# Reshaping a minibinder for a Geoalkalibacter response regulator domain

The target is a response regulatory domain-containing protein from Geoalkalibacter.

Target sequence: MAKKKILVLDDKHFSRVCSAILEREGFVPVIPESDKFFDTIHRWTDYGLVVASYPIAEKFVEKIQHTGTPVIVLSDFVNHEILESLKQFEICRCLIKPLDFENFIGIVGEMLDDGISIRGGYSLA

Starting binder: RRRRRLLSVDYEQIDPDGDIVRQPLTLRYEIGPGRTLTETFTDIWERQADGSYRYVDVIETEEEN

Backbone model:
Amino acid sequence: MAKKKILVLDDKHFSRVCSAILEREGFVPVIPESDKFFDTIHRWTDYGLVVASYPIAEKFVEKIQHTGTPVIVLSDFVNHEILESLKQFEICRCLIKPLDFENFIGIVGEMLDDGISIRGGYSLA
Amino acid sequence: RRRRRLLSVDYEQIDPDGDIVRQPLTLRYEIGPGRTLTETFTDIWERQADGSYRYVDVIETEEEN
């Protein structure tokens, strides 16, 4: 099987940080150039994971939620509004910044390998 | 075509017990034959009363060798 891509959606700095870590571990990160990136996706089966900051993940929930693609949501904090928003994703985990990068790598690996879901919800690690 | 090839990523594990947490990360790239770019980012976080962290700043440096 060809390695599936990981879509990375954060600000410029954190997207670069996450992508570099993922690349070092042998994953295939992709940082979109613009909001129109989702219109260029012809095959969601090419993507195995979305890593997105909370506000960006919510912005694109309708593009992602029925694709079967797992999502890692990155956030500075957790509150009721964020937790309710995460329920919109079929397969989702939420990680709190500052990231433990080793933990992040482990979770990425789990979500790509299994695709096994915390369906209809989220997990706080 | 300017394509950086990632050579290494080095970081330290964070310690969440401090009020100010520094999260350093160093990236090294090959940017051409015999040319290496090193970028260092130190993210700075401040622990809040509720135990969460607020992003304060990043210190960035880079050096071509």
């Amino acid at each position: 099987m060809a390695k599936k891509k990981i879509l990375v959606l954060d600000d410029k700095h954190f997207s670069r940080v996450c992508s570099a870590i993922l690349e070092r571990e042998g994953f295939v990160p992709v940082i979109p150039e613009s909001d129109k990136f989702f219109d260029t996706i012809h095959r969601w089966t090419d993507y195995g994971l979305v890593v997105a900051s909370y506000p960006i993940a919510e912005k694109f929930v309708e593009k992602i939620q029925h694709t079967g693609t797992p999502v890692i949501v990155l956030s500075d904090f957790v509150n009721h509004e964020i937790l309710e928003s995460l329920k919109q994703f079929e397969i989702c985990r939420c990680l709190i910044k500052p990231l433990d990068f080793e933990n992040f790598i482990g979770i990425v690996g789990e979500m790509l390998d299994d695709g096994i879901s915390i369906r209809g919800g989220y997990s706080l690690a | 075509r300017r394509r950086r090839r990632l050579l290494s990523v080095d970081y330290e594990q964070i310690d969440p017990d401090g009020d100010i947490v520094r999260q350093p990360l160093t990236l090294r790239y090959e940017i051409g034959p015999g040319r290496t770019l090193t970028e260092t980012f130190t993210d700075i976080w401040e622990r809040q009363a509720d135990g969460s962290y607020r992003y304060v700043d990043v210190i960035e440096t880079e050096e071509e060798n």

All structures and mutational effects described here come from computation, not from laboratory measurement.

## The central strands and their neighboring loops

The first mutant combines L27→I and W45→Y. Binder L27 rests on target A20, and W45 on target F14, K97 and P98. Predicted binding is greatly improved, and this mutant becomes the parent. I27 keeps A20, Y45 keeps K97 and P98, and binder L25 and F41 gain target V17. The smaller ring may let the sheet settle closer, though either mutation could be responsible.

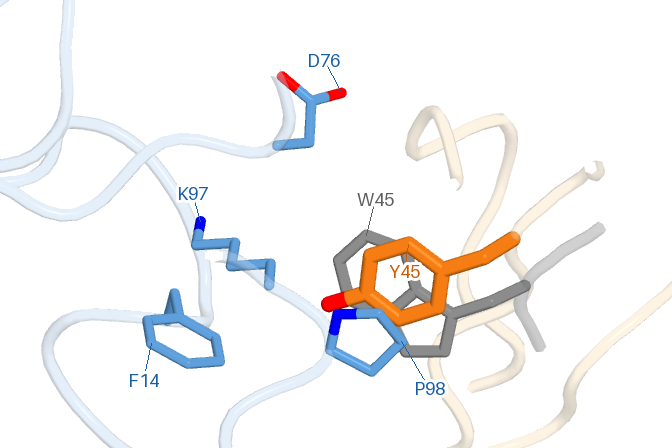
W45→Y beside target F14, D76, K97 and P98, with the old side chain gray, the new one orange and the target's residues blue. Dashes in these pictures mark polar contacts in a single prediction; the discussion ignores those that don't recur across predictions.

P16→L changes a loop residue grazing target P98, while E39→D shortens a side chain that forms a salt bridge with target R16. The model finds this mutant far less likely to bind and cannot place it reliably. Losing proline's rigidity or glutamate's reach might be the cause.

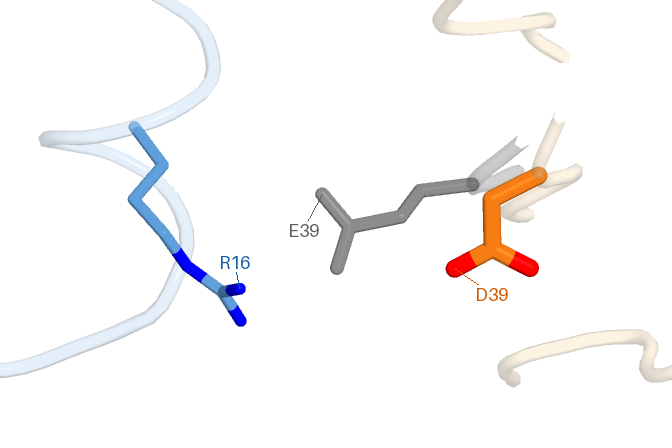
E39→D near target R16, with the mutant overlaid on the parent's pose.

L25→F and Y53→W enlarge residues lying against target V17, I21 and F101 and against target P98, respectively. The pair is expected to reduce affinity sharply. F25 loses I21, W53 keeps P98, and the backbone hydrogen bond between binder Y55 and target D76 disappears. Extra bulk may tilt the sheet.

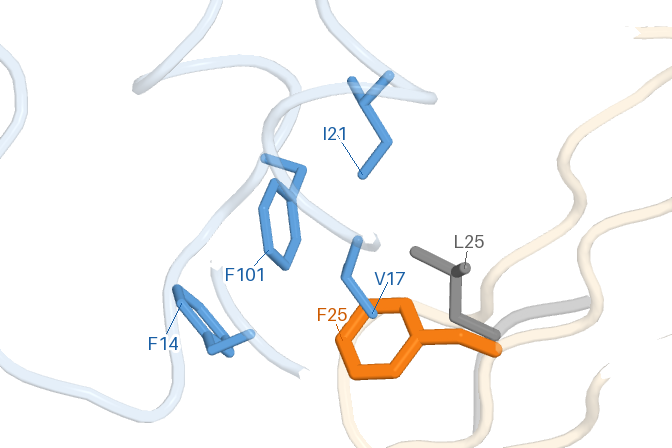
L25→F among target F14, V17, I21 and F101.

I27→L restores leucine over target A20, and R54→L replaces an arginine that brushes target D76. Predicted binding is much reduced. Both leucines touch those same partners, but binder Y55 loses its bond to D76. Leucine may be a poor neighbor for an acid, or the strand may prefer β-branched isoleucine at 27.

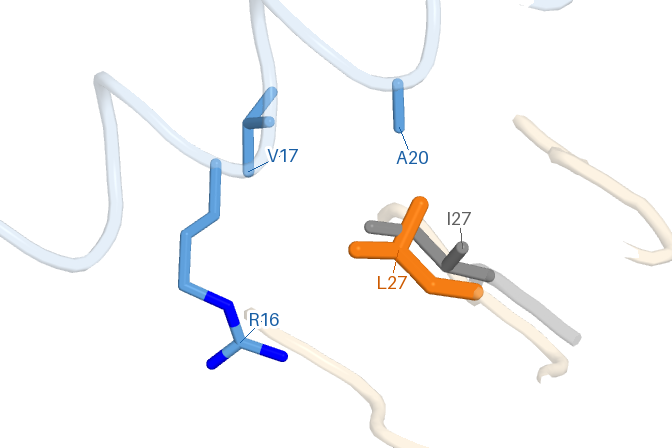
I27→L beside target R16, V17 and A20.

Binder V9 touches target A20 and R24, with a backbone hydrogen bond to the latter, and E60 pairs with target R16. With V9→I and E60→M, binding is far less likely by the model, and no convincing complex emerges. Crowding at position 9 and the lost charge pair are both plausible causes.

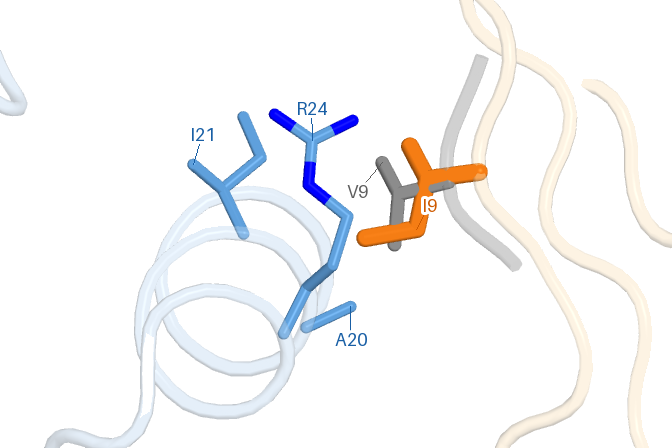
V9→I beside target A20, I21 and R24.

E39→D now accompanies Y53→F, altering the salt bridge to target R16 and a ring resting on target P98. Predicted affinity drops steeply. Both contacts survive, although binder Y55 again loses its bond to target D76. The contacts do not reveal why such conservative mutations cost so much.

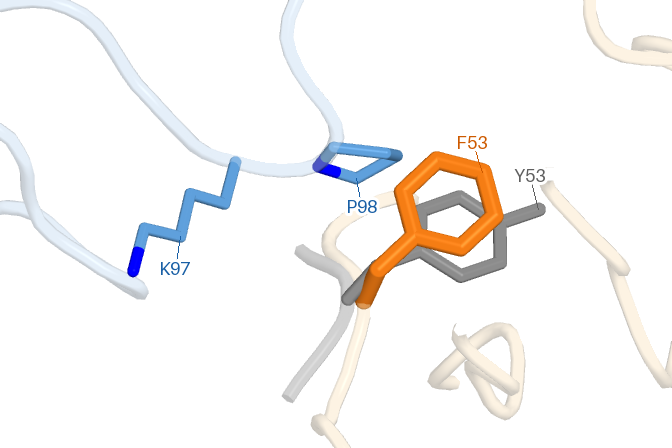
Y53→F next to target K97 and P98.

R3→I, V9→I and Y45→E change, in order, a residue with no lasting contact, the valine on target A20 and R24, and the ring on target K97 and P98. This mutant is much less likely to bind, by the model, which finds no dependable pose. Glutamate could pair with lysine in principle, but it offers proline no flat surface. V9→I also remains suspect.

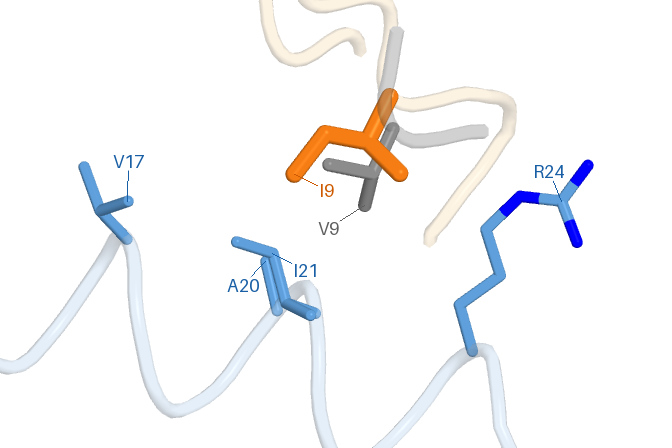
V9→I among target V17, A20, I21 and R24.

## The face over target H13 to R24

The next mutant carries R1→Y, Q13→K and F41→N. Binder R1 has no stable partner, Q13 skims target D100, and F41 covers target H13 and V17. Predicted binding is strongly reduced. Y1 and K13 contact about as little as before, while N41 only grazes H13. A small polar side chain probably leaves this patch poorly covered.

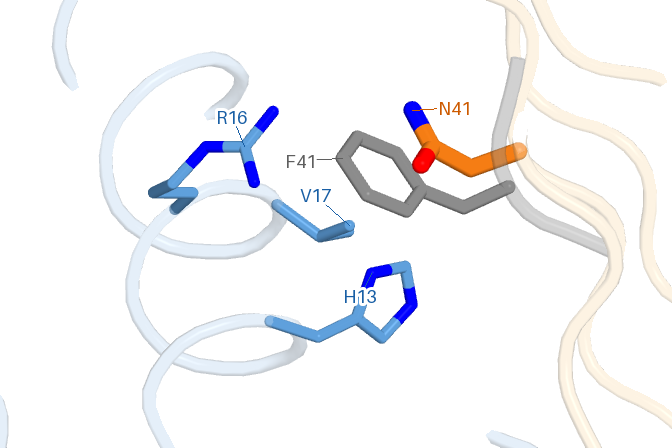
F41→N near target H13, R16 and V17.

R2→P alters another residue without a stable partner, and F41→Y adds a hydroxyl to the ring on target H13 and V17. Predicted binding is essentially unchanged, so the parent stays. P2 remains unengaged and Y41 keeps both contacts, suggesting that either ring fits.

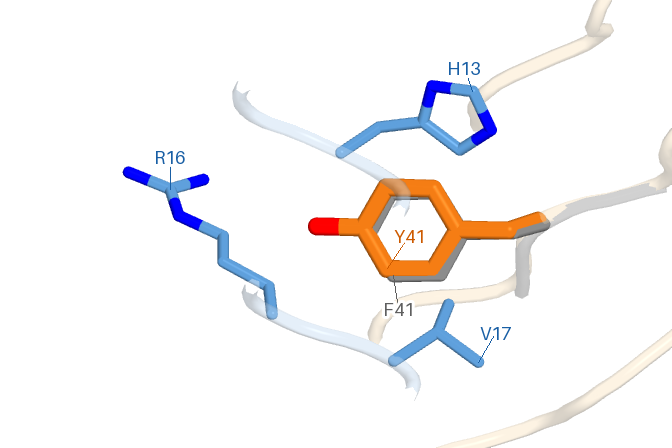
F41→Y near target H13, R16 and V17.

F41→Y is next paired with L6→N, at a leucine lying along target E23 and R24. A large reduction in affinity is expected. N6 touches target A20 and hydrogen-bonds to E23 but leaves R24, while Y41 loses target V17 and Y55 its bond to target D76. Since the model accepted Y41 before, N6 is the likelier cause: its hydrogen bond may not replace leucine's packing along the stems of two charged side chains.

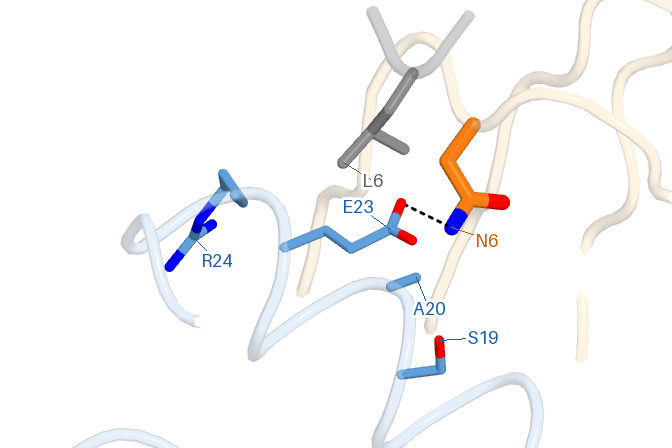
L6→N beside target S19, A20, E23 and R24.

Another mutant joins F41→Y to L25→V, trimming the residue on target V17, I21 and F101. Predicted binding is improved, and both mutations enter the parent. V25 keeps V17 and F101, binder I27 gains V17, and Y41 adds a hydrogen bond to target R16. F41→Y showed no gain alongside R2→P, so compact, strand-favoring valine may make the difference, alone or with the tyrosine.

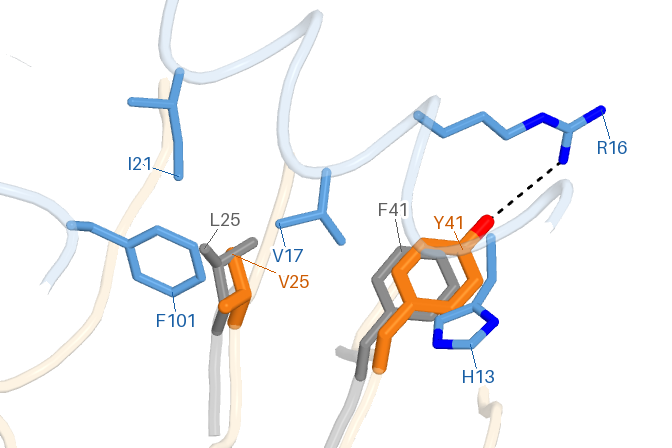
F41→Y and L25→V with target H13, R16, V17, I21 and F101.

## The rim, from target R16 to D76 and P98

R1→W, E39→Q and R54→H involve little contact: R1 has no stable partner, E39 now only brushes target R16, and R54 skims target D76. The combination is expected to reduce affinity. W1 and Q39 find no lasting partner, and H54 grazes target D76 and F77. Binder I27 loses target V17, and Y55 its bond to D76. Removing charges that complement the target may contribute.

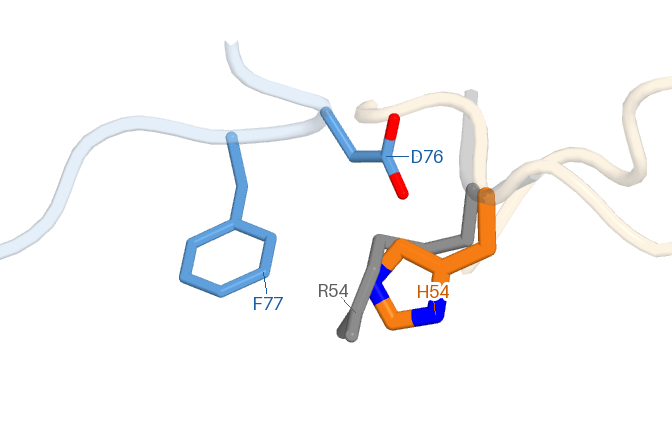
R54→H near target D76 and F77.

P16→I, I27→V and Y45→M replace the proline near target P98, the isoleucine on target V17 and A20, and the ring on target K97 and P98. The model rates binding far less likely and gives no trustworthy pose. A looser loop or thinner packing could explain it, but the mutations cannot be separated.

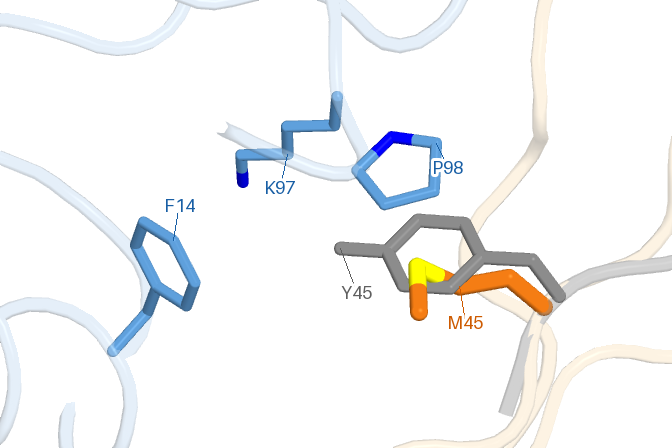
Y45→M near target F14, K97 and P98, with the mutant overlaid on the parent's pose.

Next come V21→F, D43→L and R54→K. Binder V21 hardly reaches target P98, D43 hydrogen-bonds to target H13 and touches F14, and R54 skims target D76. This mutant is more likely to bind, by the model, and becomes the parent. F21 and P16 now lie against P98, L43 against F14, and K54 against D76, while Y55 gains a hydrogen bond to target D11. Better nonpolar coverage plausibly outweighs the lost H13 bond, though no single mutation can be credited.

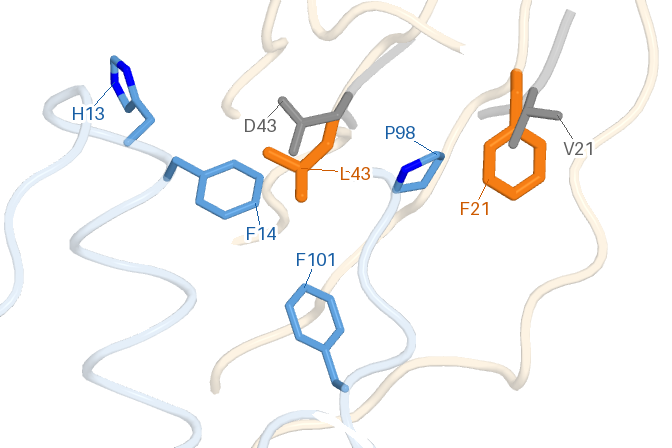
D43→L and V21→F with target H13, F14, P98 and F101.

## Around target H13 and F101

Y45→V removes the ring from target K97 and P98, and V58→S puts a hydroxyl where valine meets target H13. Predicted binding falls substantially. S58 hydrogen-bonds to H13, but V45 loses K97, and binder I14, P16 and K54 lose contacts too. Valine may be too short to support this edge.

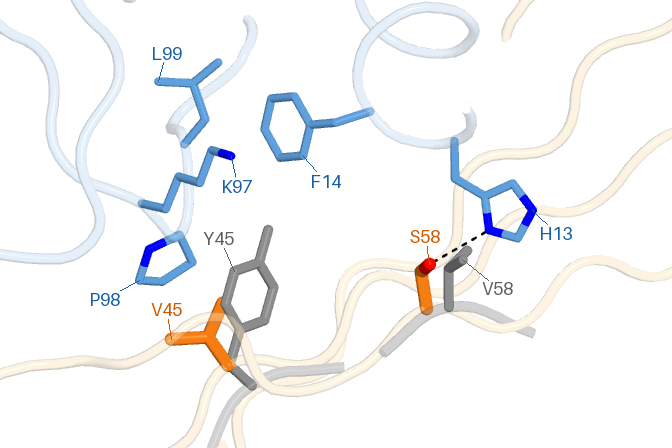
Y45→V and V58→S with target H13, F14, K97, P98 and L99.

L6→K changes the leucine on target E23 and R24, and V58→I enlarges the valine on target H13. Together they are expected to reduce affinity greatly. K6 makes no lasting contact, despite the nearby acid. I58 keeps H13, but binder Y41 and E60 lose it. Position 6 again seems to prefer a nonpolar residue, and I58 may crowd its neighbors.

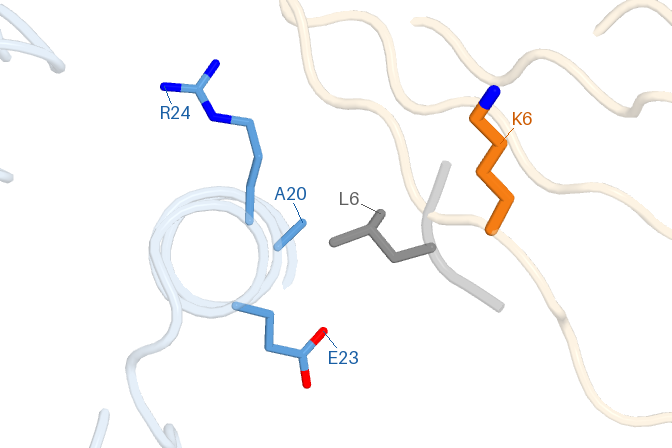
L6→K near target A20, E23 and R24.

Binder Y11 lies against target I21, R24, F101 and E102, hydrogen-bonding to R24 and E102. Y11→F is combined with Y53→R, on target P98, and V58→I, on target H13. Predicted binding is much reduced. F11 keeps only I21 and F101, R53 scarcely reaches P98, and I58 spreads onto target F14 and V17. Binder I14 and P16 also leave P98. The missing hydroxyl and the missing ring at 53 are both likely costs.

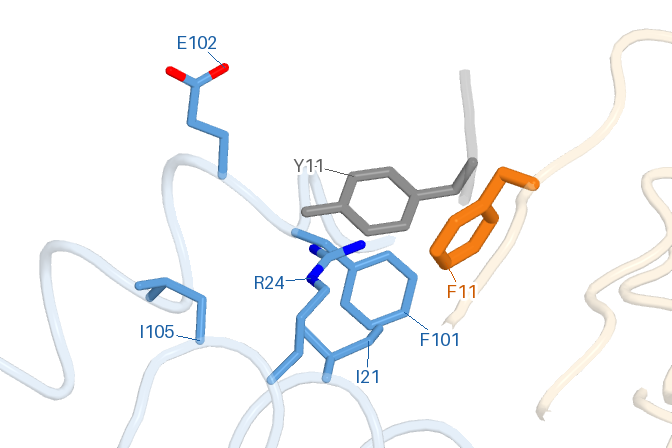
Y11→F among target I21, R24, F101, E102 and I105.

Y41→M, V58→A and E60→A all surround target H13: Y41 covers it and target V17, V58 touches it, and E60 hydrogen-bonds to it. Predicted binding is about the same, and the parent is retained. M41 contacts H13, R16 and V17, A58 still meets H13, and A60 only grazes it. Nonpolar coverage may be enough here, without a ring or the hydrogen bond.

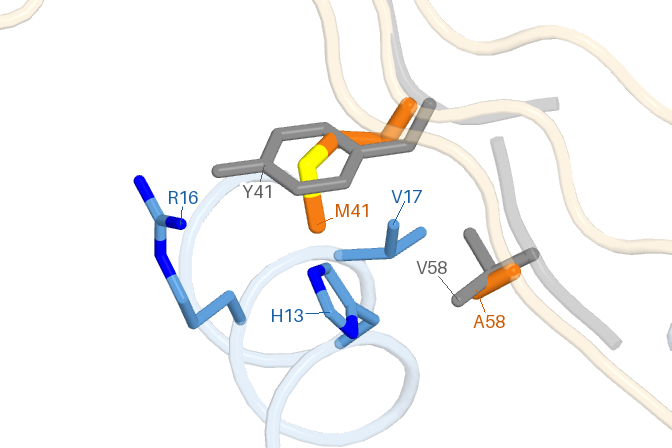
Y41→M and V58→A near target H13, R16 and V17.

Y11→I replaces the tyrosine bonded to target R24 and E102, and I27→L alters the residue on target A20. The model finds binding far less likely. L27 keeps A20, but I11, like F11, holds only target I21 and F101, and binder Q23 loses its hydrogen bond to the target L99 backbone. Tyrosine probably suits this site by combining a ring with a polar tip, although L27 may share the blame.

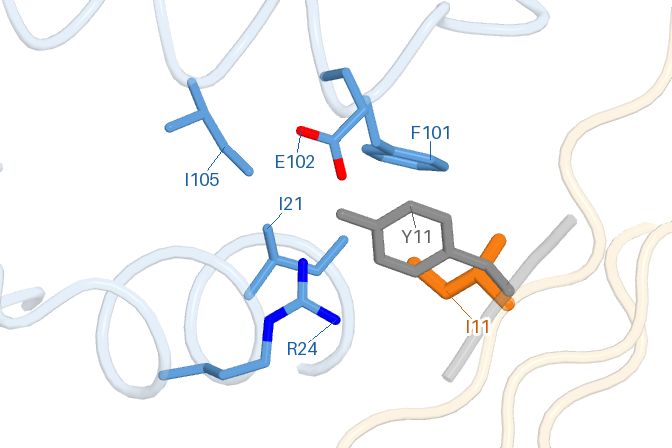
Y11→I among target I21, R24, F101, E102 and I105.

## What the target asks of a binder

The best design carries V21→F, L25→V, L27→I, F41→Y, D43→L, W45→Y and R54→K. Its modelled interface is confident, and its predicted binding is greatly improved over the start.

Final binder: RRRRRLLSVDYEQIDPDGDIFRQPVTIRYEIGPGRTLTETYTLIYERQADGSYKYVDVIETEEEN

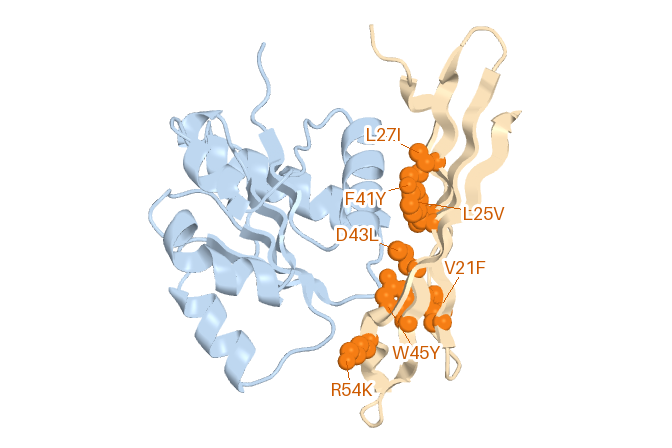
The final complex, with the target pale blue, the binder pale orange and the side chains that differ from the start as orange spheres.

The predictions favor compact nonpolar residues over the target helix spanning V17 to R24: binder L6, V9, V25 and I27. Binder Y11 links target I21 and F101 to the charged R24 and E102, while Q23 holds the target L99 backbone. Around target P98, they favor rings at binder 21, 45 and 53, with proline kept at 16.

Target H13, F14 and V17 suit phenylalanine, tyrosine or methionine at binder 41, leucine at 43, and valine or alanine at 58. Near target D76, the model favors a basic residue at binder 54 and an intact backbone bond from Y55.

Most mutations were tested in groups, so individual preferences remain inferences. The predictions argue against extra bulk at binder 9, 25 and 58, polar replacements at 6, asparagine at 41, and giving up E39 or the tyrosines at 11, 45 and 53. A new hydrogen bond is not expected to help if it comes at the price of the surrounding packing.